The starting design is a 70-residue minibinder that lays a strand and a long helix against an IS200/IS605 family transposase from Chitinophagaceae.

Target sequence: MSDTCIRAHFHMVYAVKYRAALIAPAWQGRLHQYSIGLIEEHGHDVLALNSMPDHLHVLLRYNINETIPHLMQHLKRDTSRWINAQGFVRGKFAWQVGYGGFVVEPFRIDTVVKYIRNQEEHHRKKTMRQEIKLLVEREGIPYDPRYGFQEPE

Starting binder sequence: MKRIKLQIFRLSKNAFLVIAFAVDPDDPSKETYLGTFIFFIDNNEDDLNFFLDIALDLSEEILESEEKKQ

In silico complex, binder last:
């Protein structure tokens, strides 16, 4: 039992290298169970985990004894090694460098759990992407999709 | 009816901060905070766009969920 008073929840997302759609239904469940086991061995609680063919979502309750970057480095290393050792893919499986994170307020946990569990449904309902690109160009620091965000001169 | 606004800030070579708001079309000065995302990625368009799409998708789900509770 942890004796800390910290109640932090993180939604993490990471993708297969090149966004290749390599996570197949035939072994997806084994990947989920292996990933949950690794995260919990590191002392965090998994509230939800799911994947699409090219990326994975996890919502976890964070243990302050480990930094998020350290967890992500080990999780990606160990799952990629495991995937390759199982022979699930013809070539070499690798995760893309990087990840995204979102701190989840306690009153939103159920919403994020449902979002993670229903990933296929949410991907079918994506109709607003044009509007977001217009807003990015008008509301923040300059963004050019060819070069990314420009550093201040 | 409400729209999602994402504000994007580059924190470093490999880190981006994205703040999400709901914008009321009937009162554009009223913005409701939805959440904050941090991306640790290489500076390339495909990775940035991928995580921006996730941020939008989740923000839409949060907004829809919270409007149903009202």
């Amino acid at each position: 039992m942890s004796d800390t008073c910290i109640r932090a929840h993180f939604h993490m997302v990471y993708a297969v290298k090149y966004r290749a759609a390599l996570i197949a239904p035939a072994w997806q469940g084994r990947l989920h169970q292996y990933s949950i086991g690794l995260i919990e061995e590191h002392g965090h609680d998994v509230l939800a985990l799911n994947s699409m063919p090219d990326h994975l979502h996890v919502l976890l309750r964070y243990n302050i004894n480990e930094t998020i970057p350290h967890l992500m480095q080990h999780l990606k290393r160990d799952t990629s090694r495991w995937i390759n050792a199982q022979g699930f893919v013809r070539g070499k499986f690798a995760w893309q460098v990087g990840y995204g994170g979102f701190v989840v307020e306690p009153f939103r946990i159920d919403t994020v759990v449902k979002y993670i569990r229903n990933q296929e449904e949410h991907h079918r309902k994506k109709t607003m992407r044009q509007e977001i690109k217009l807003l990015v160009e008008r509301e923040g620091i300059p963004y050019d999709p060819r070069y990314g965000f420009q550093e201040p001169e | 009816m409400k729209r999602i606004k994402l504000q994007i800030f580059r924190l470093s070579k490999n880190a981006f901060l994205v703040i999400a708001f709901a914008v009321d079309p009937d009162d554009p000065s009223k913005e409701t905070y939805l959440g904050t995302f941090i991306f640790f990625i290489d500076n390339n368009e495909d990775d940035l766009n991928f995580f921006l799409d996730i941020a939008l998708d989740l923000s839409e789900e949060i907004l829809e969920s919270e409007e149903k509770k009202q």

Every structure and every effect on binding described here is computed, not measured.

The binder's third strand pairs with a target strand, through backbone hydrogen bonds from binder I38 and F40 to target G101 and Y99. The binder's helix sets F50, F51, I54 and L58 on the target's sheet, and its later turns meet target R108, T111, Y115 and H122. Each trial modifies the working design, the best so far, and changes carry forward only when the trial is predicted to be helpful.

Trial 1 changes E to L at position 61, which is predicted to be harmful. On the binder's helix, the glutamate rests against target Y115 and H122 and hydrogen-bonds to the histidine. Leucine keeps only the Y115 contact, while binder D57 loses its hydrogen bond to Y115 and binder S65 its packing against target T111. A nonpolar side chain seems to unsettle this polar patch.

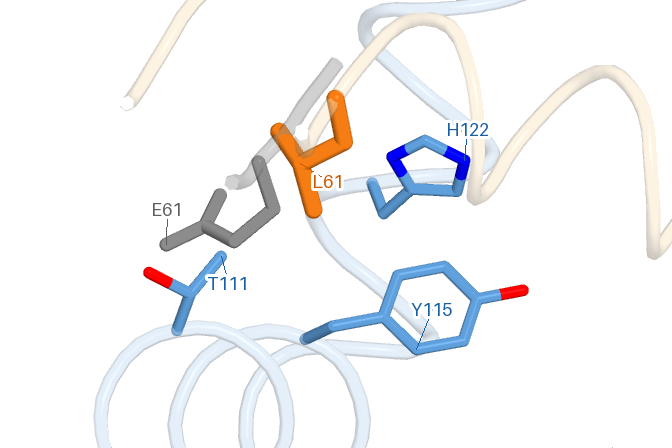
E to L at position 61, with the old side chain in gray, the new one in orange, and target T111, Y115 and H122 in blue. In every panel, a dashed line is a polar contact in that particular model; a bond that most other predictions lack is treated as absent in the text.

Trial 2 combines L to I at position 48 with E to D at position 66, and the pair is predicted to be harmless. Isoleucine gives up the leucine's hold on target Y143 and F149, while aspartate preserves the salt bridge to target R108. New contacts elsewhere, including binder F9 with target E139, may offset the loss.

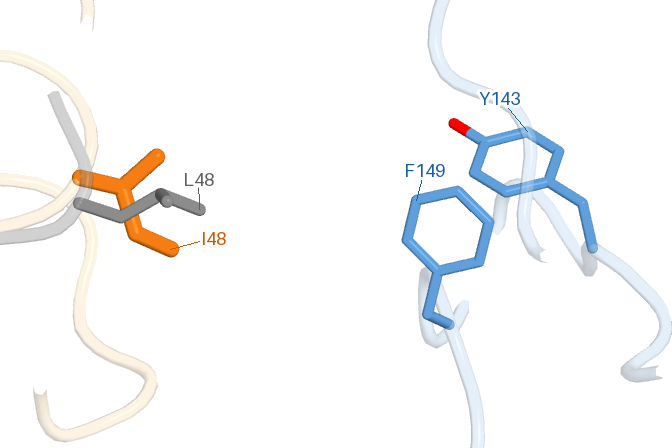
L to I at position 48, shown with target Y143 and F149.

In trial 3, I to L at position 62 has a neutral predicted effect. Isoleucine at this helix position touches target R108, and leucine reaches target F102 and T111 as well. The wider contact brings no evident advantage.

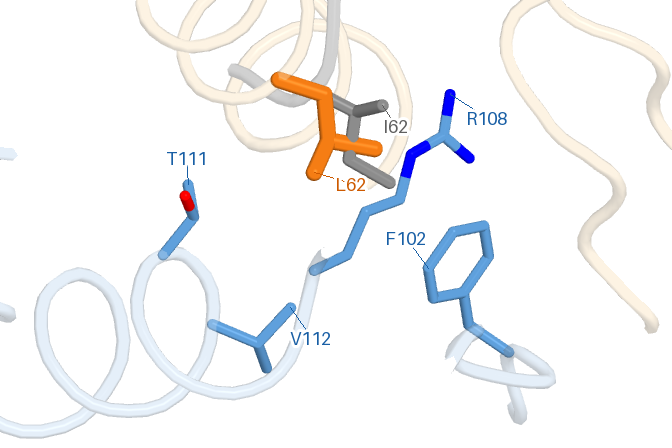
I to L at position 62, among target F102, R108, T111 and V112.

Trial 4 makes the change of E to D at position 66 alone, and it is predicted to be harmless. Aspartate is one carbon shorter but still forms the salt bridge with target R108, so the pairing appears to allow some play in length.

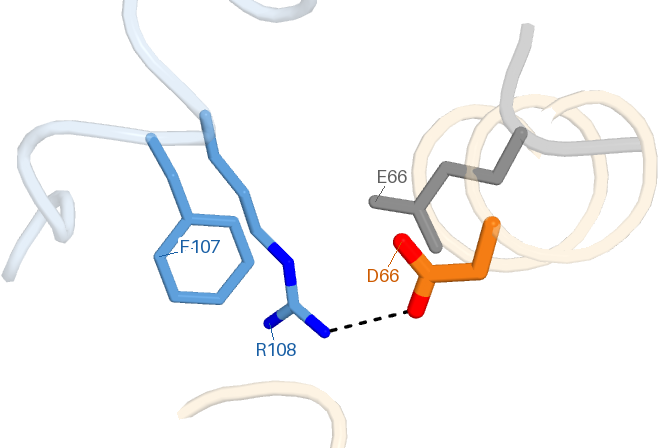
E to D at position 66, beside target F107 and R108.

Trial 5 brings I to V at position 8 and D to W at position 53, with little predicted effect. On the first strand, valine keeps target F149 but loses V136. Tryptophan lies against target H122 and H123, where aspartate had no stable partner. Binder F50 and I54 meanwhile lose target A15 and V13 respectively, so gains and losses may cancel.

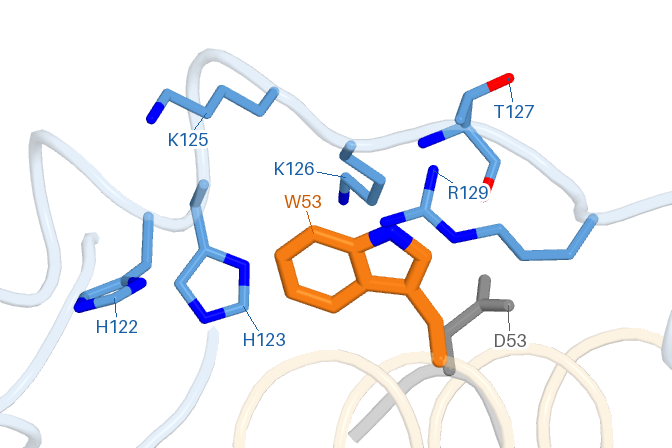
D to W at position 53, with target H122, H123, K126 and R129.

Trial 6 changes F to M at position 37 and is predicted to be helpful. Both side chains reach from the third strand to target F102, and the only added contact is between binder K5 and target L135. The contacts do not clearly explain the gain, though a slimmer side chain may fit more easily beside the target's ring. M37 enters the working design.

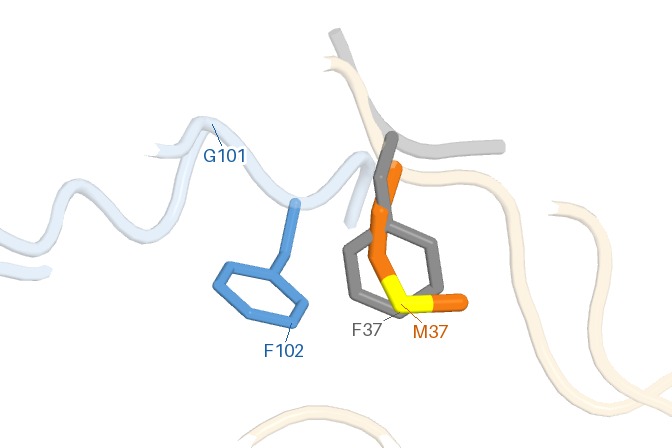
F to M at position 37, next to target G101 and F102.

For trial 7, E to A at position 66, the prediction is harmful. Alanine cannot form the salt bridge to target R108, and other contacts go too, including the hydrogen bond from the backbone of binder Y33 to that arginine and the packing of binder F16 against target F149. Since aspartate is tolerated here, the negative charge is probably what matters.

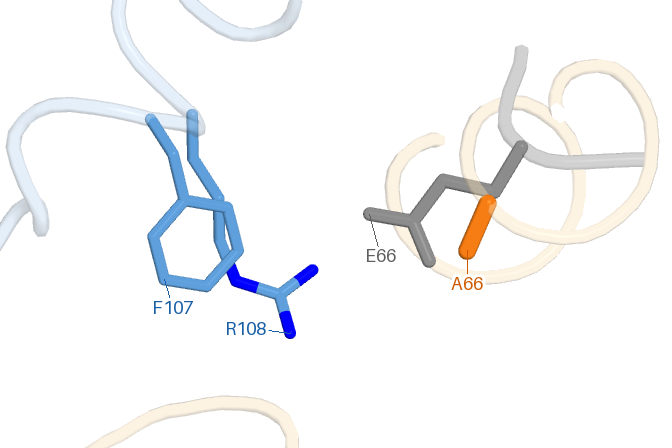
E to A at position 66, beside target F107 and R108.

Trial 8 pairs R to N at position 10 with L to Y at position 58, and is predicted to be harmless. Asparagine trades packing against target F149 and E151 for hydrogen bonds to R138 and E139. Tyrosine keeps the leucine's partners, target F102 and Y115, and adds H11 and V112. The binder's first strand gains backbone hydrogen bonds, but losses such as binder F39 against target F102 may balance them.

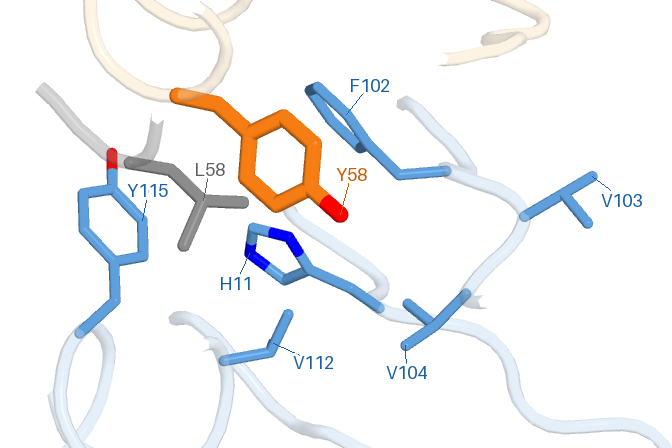
L to Y at position 58, among target H11, F102, V112 and Y115.

Trial 9, F to Y at position 39, is predicted to be very harmful. Phenylalanine on the third strand sits against target F102, whereas tyrosine touches target G100 instead. The side chains differ only by a hydroxyl, which suggests that the site lacks either room or a hydrogen-bonding partner for it. A new contact between binder D42 and target V97 does not compensate.

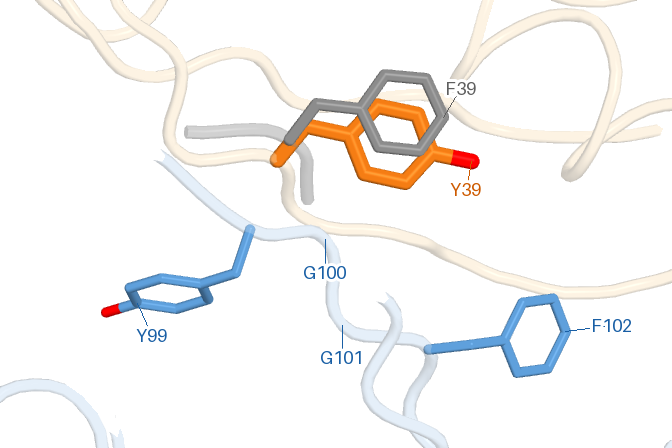
F to Y at position 39, along target Y99, G100, G101 and F102.

Trial 10 changes D to Q at position 47, leaving predicted binding much as it was. Early in the helix, aspartate forms a salt bridge with target R19 and a hydrogen bond with Q96. Glutamine bonds to the backbone of target V97 instead, apparently an adequate substitute.

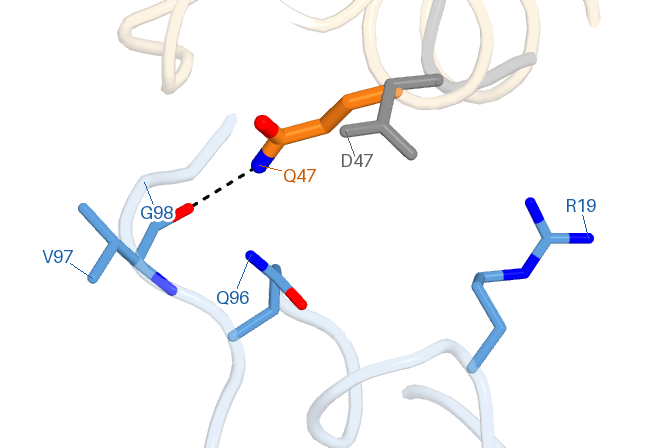
D to Q at position 47, with target R19, Q96, V97 and G98.

In trial 11, I to V at position 8 is predicted to be harmless on its own. The contact moves from target F149 to I141, and this hydrophobic patch seems to accept either branched side chain.

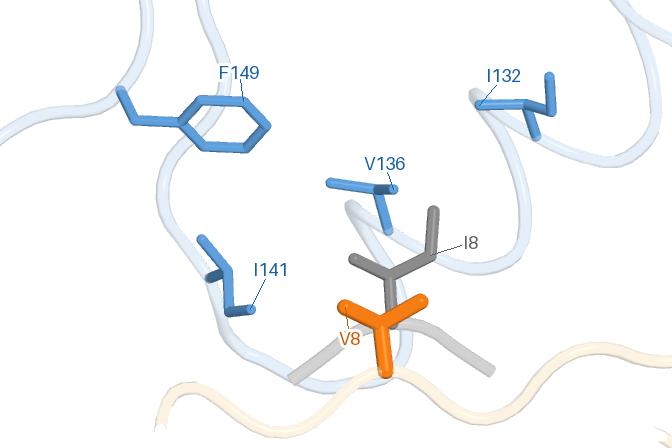
I to V at position 8, near target I132, V136, I141 and F149.

Trial 12 joins R to L at position 10 with F to E at position 50, and together they are predicted to be severely harmful. Beforehand, the arginine touches target F149 and E151, and the phenylalanine nestles among target V13, A15, R19 and H55. Afterward the binder cannot be placed reliably, so its new contacts are unknown. Putting a charge against the nonpolar V13 and A15 is a plausible cause, but neither change is tested alone.

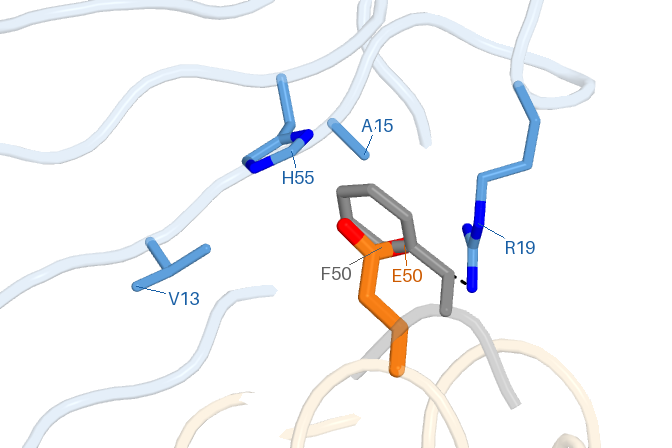
F to E at position 50, with target V13, A15, R19 and H55.

Trial 13 changes F to Y at position 9, with a neutral predicted result. Phenylalanine only grazes target E139, and tyrosine settles more fully against it. In contrast to position 39, this first-strand site faces a charged loop, where a hydroxyl can presumably stay solvated.

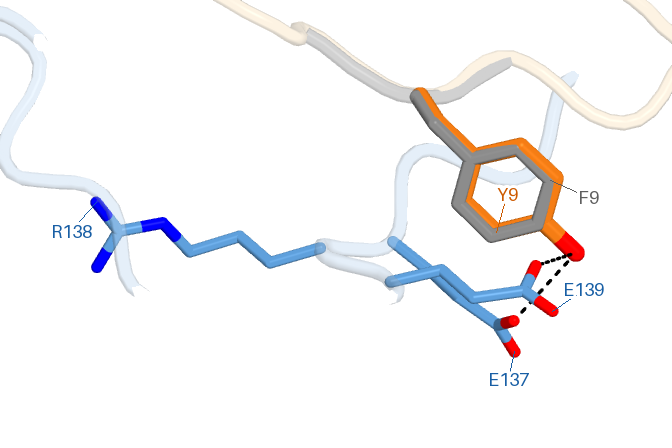
F to Y at position 9, with the old binder overlaid on the new pose beside target E137, R138 and E139.

Trial 14 makes two changes in the third strand, M to A at position 37 and F to V at position 40, and the combination is predicted to be helpful. Alanine still touches target F102, and valine retains both the packing and the backbone hydrogen bond with target Y99. The unchanged contacts leave the gain unexplained. Less bulk may let the strands pair more comfortably, and valine generally suits strands, but neither change can be credited separately. Both join the working design.

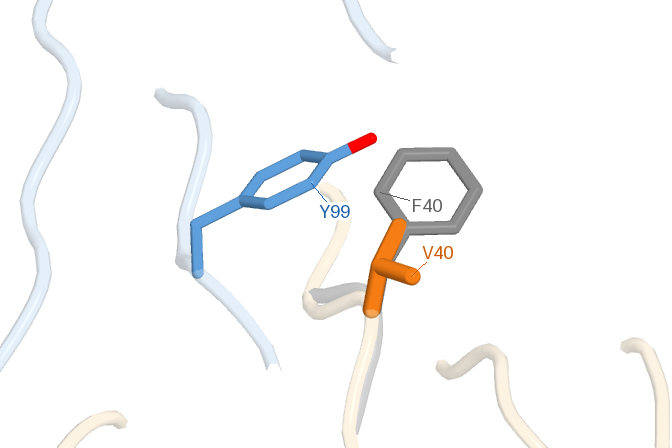
F to V at position 40, next to target Y99.

Trial 15 tries F to L at position 51 with I to L at position 62, a pair predicted to be harmless. Binder L51 keeps target V13 and G100 but no longer reaches Y99, while binder L62 adds target T111 to R108. A smaller hydrophobic residue seems sufficient at position 51, at least in this combination.

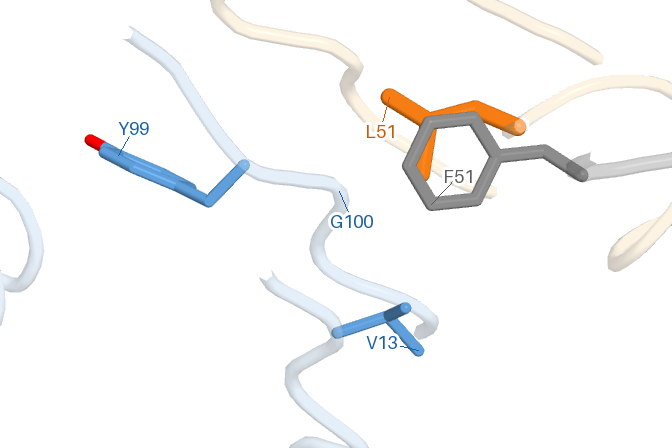
F to L at position 51, with target V13, Y99 and G100.

In trial 16, R to Q at position 3 and D to E at position 46 make little predicted difference. Glutamine meets target K133, where arginine had no lasting contact, and glutamate replaces a backbone hydrogen bond to target R19 with a salt bridge. The first strand gains backbone bonds to target L135 and E137, perhaps offset by binder F16 and L56 losing target F149 and I132.

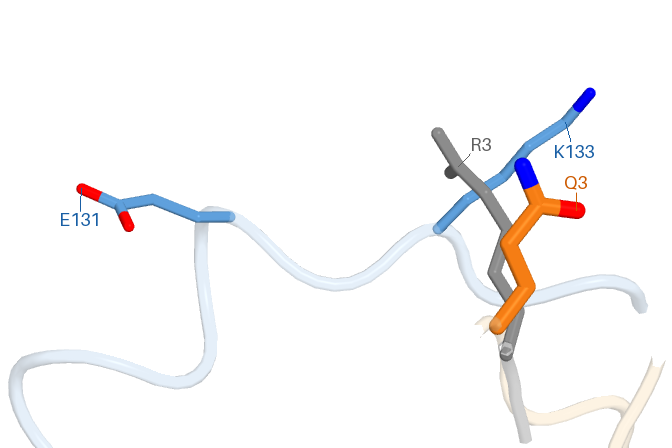
R to Q at position 3, near target E131 and K133.

Trial 17 changes L to K at position 11 and K to R at position 69, and is predicted to be harmless. Neither position engages the target steadily before or after, which probably accounts for the tolerance.

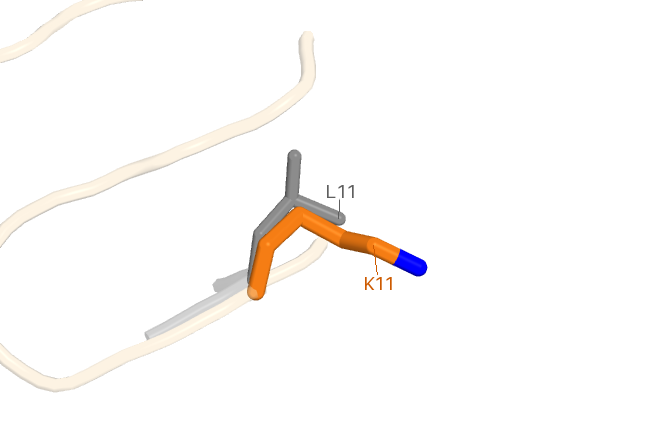
L to K at position 11, with no target residue near enough to draw.

Trial 18 combines F to Y at position 9 with E to D at position 66, and the prediction is neutral. The ring's contact shifts from target E139 to E137 and R138, and aspartate maintains the salt bridge with target R108. Binder Q7 gains a hydrogen bond to target E137, while binder Y33 loses its backbone bond to R108, seemingly an even exchange.

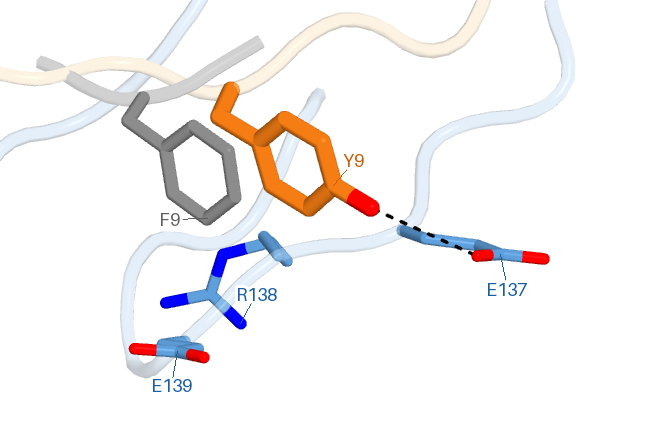
F to Y at position 9, beside target E137, R138 and E139.

Trial 19 couples I to V at position 8 with L to K at position 11, which is predicted to be harmless. Valine lets go of target F149 and only brushes V136, and position 11 still has no steady partner. The packing from position 8 appears to contribute little.

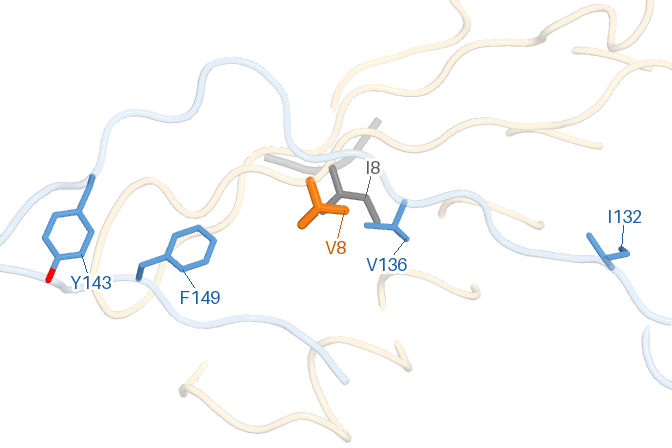
I to V at position 8, with target I132, V136, Y143 and F149.

The best design overall comes from trial 14. It differs from the start by F to A at position 37 and F to V at position 40, and is predicted to bind better, with a confidently modelled interface.

Final binder sequence: MKRIKLQIFRLSKNAFLVIAFAVDPDDPSKETYLGTAIFVIDNNEDDLNFFLDIALDLSEEILESEEKKQ

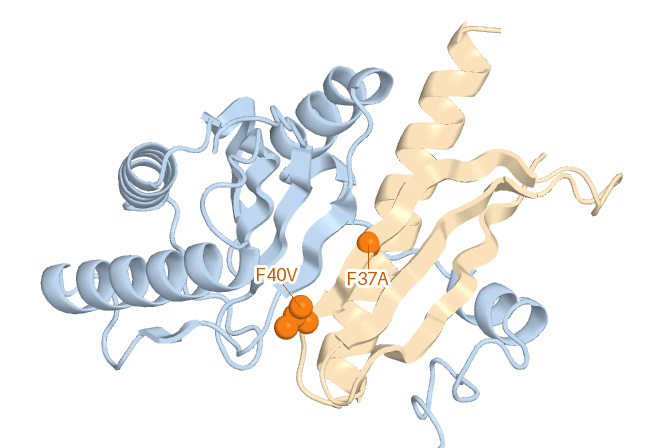
The whole final complex, with the target in pale blue, the binder in pale orange, and side chains that differ from the start as orange spheres.

The predictions favor a binder that extends the target's sheet, pairing the backbone of binder positions 36, 38 and 40 with target V103, G101 and Y99. On that strand they prefer alanine at 37 and valine at 40, taken together, to the original rings, and phenylalanine at 39 against target F102. The helix covers the target's sheet with hydrophobic side chains at binder positions 50, 51, 54 and 58, where leucine at 51 and tyrosine at 58 are each tolerated alongside another change. Farther along, the predictions favor glutamate over leucine at 61, beside target Y115, and either acidic residue at 66 for target R108.

The changes to avoid are a hydroxyl on the ring at 39, leucine at 61, loss of the charge at 66, and glutamate at 50 combined with leucine at 10. The binder's first strand otherwise accepts varied side chains, but extra contacts there, as at helix positions 53 and 62, come with no clear gain in predicted binding.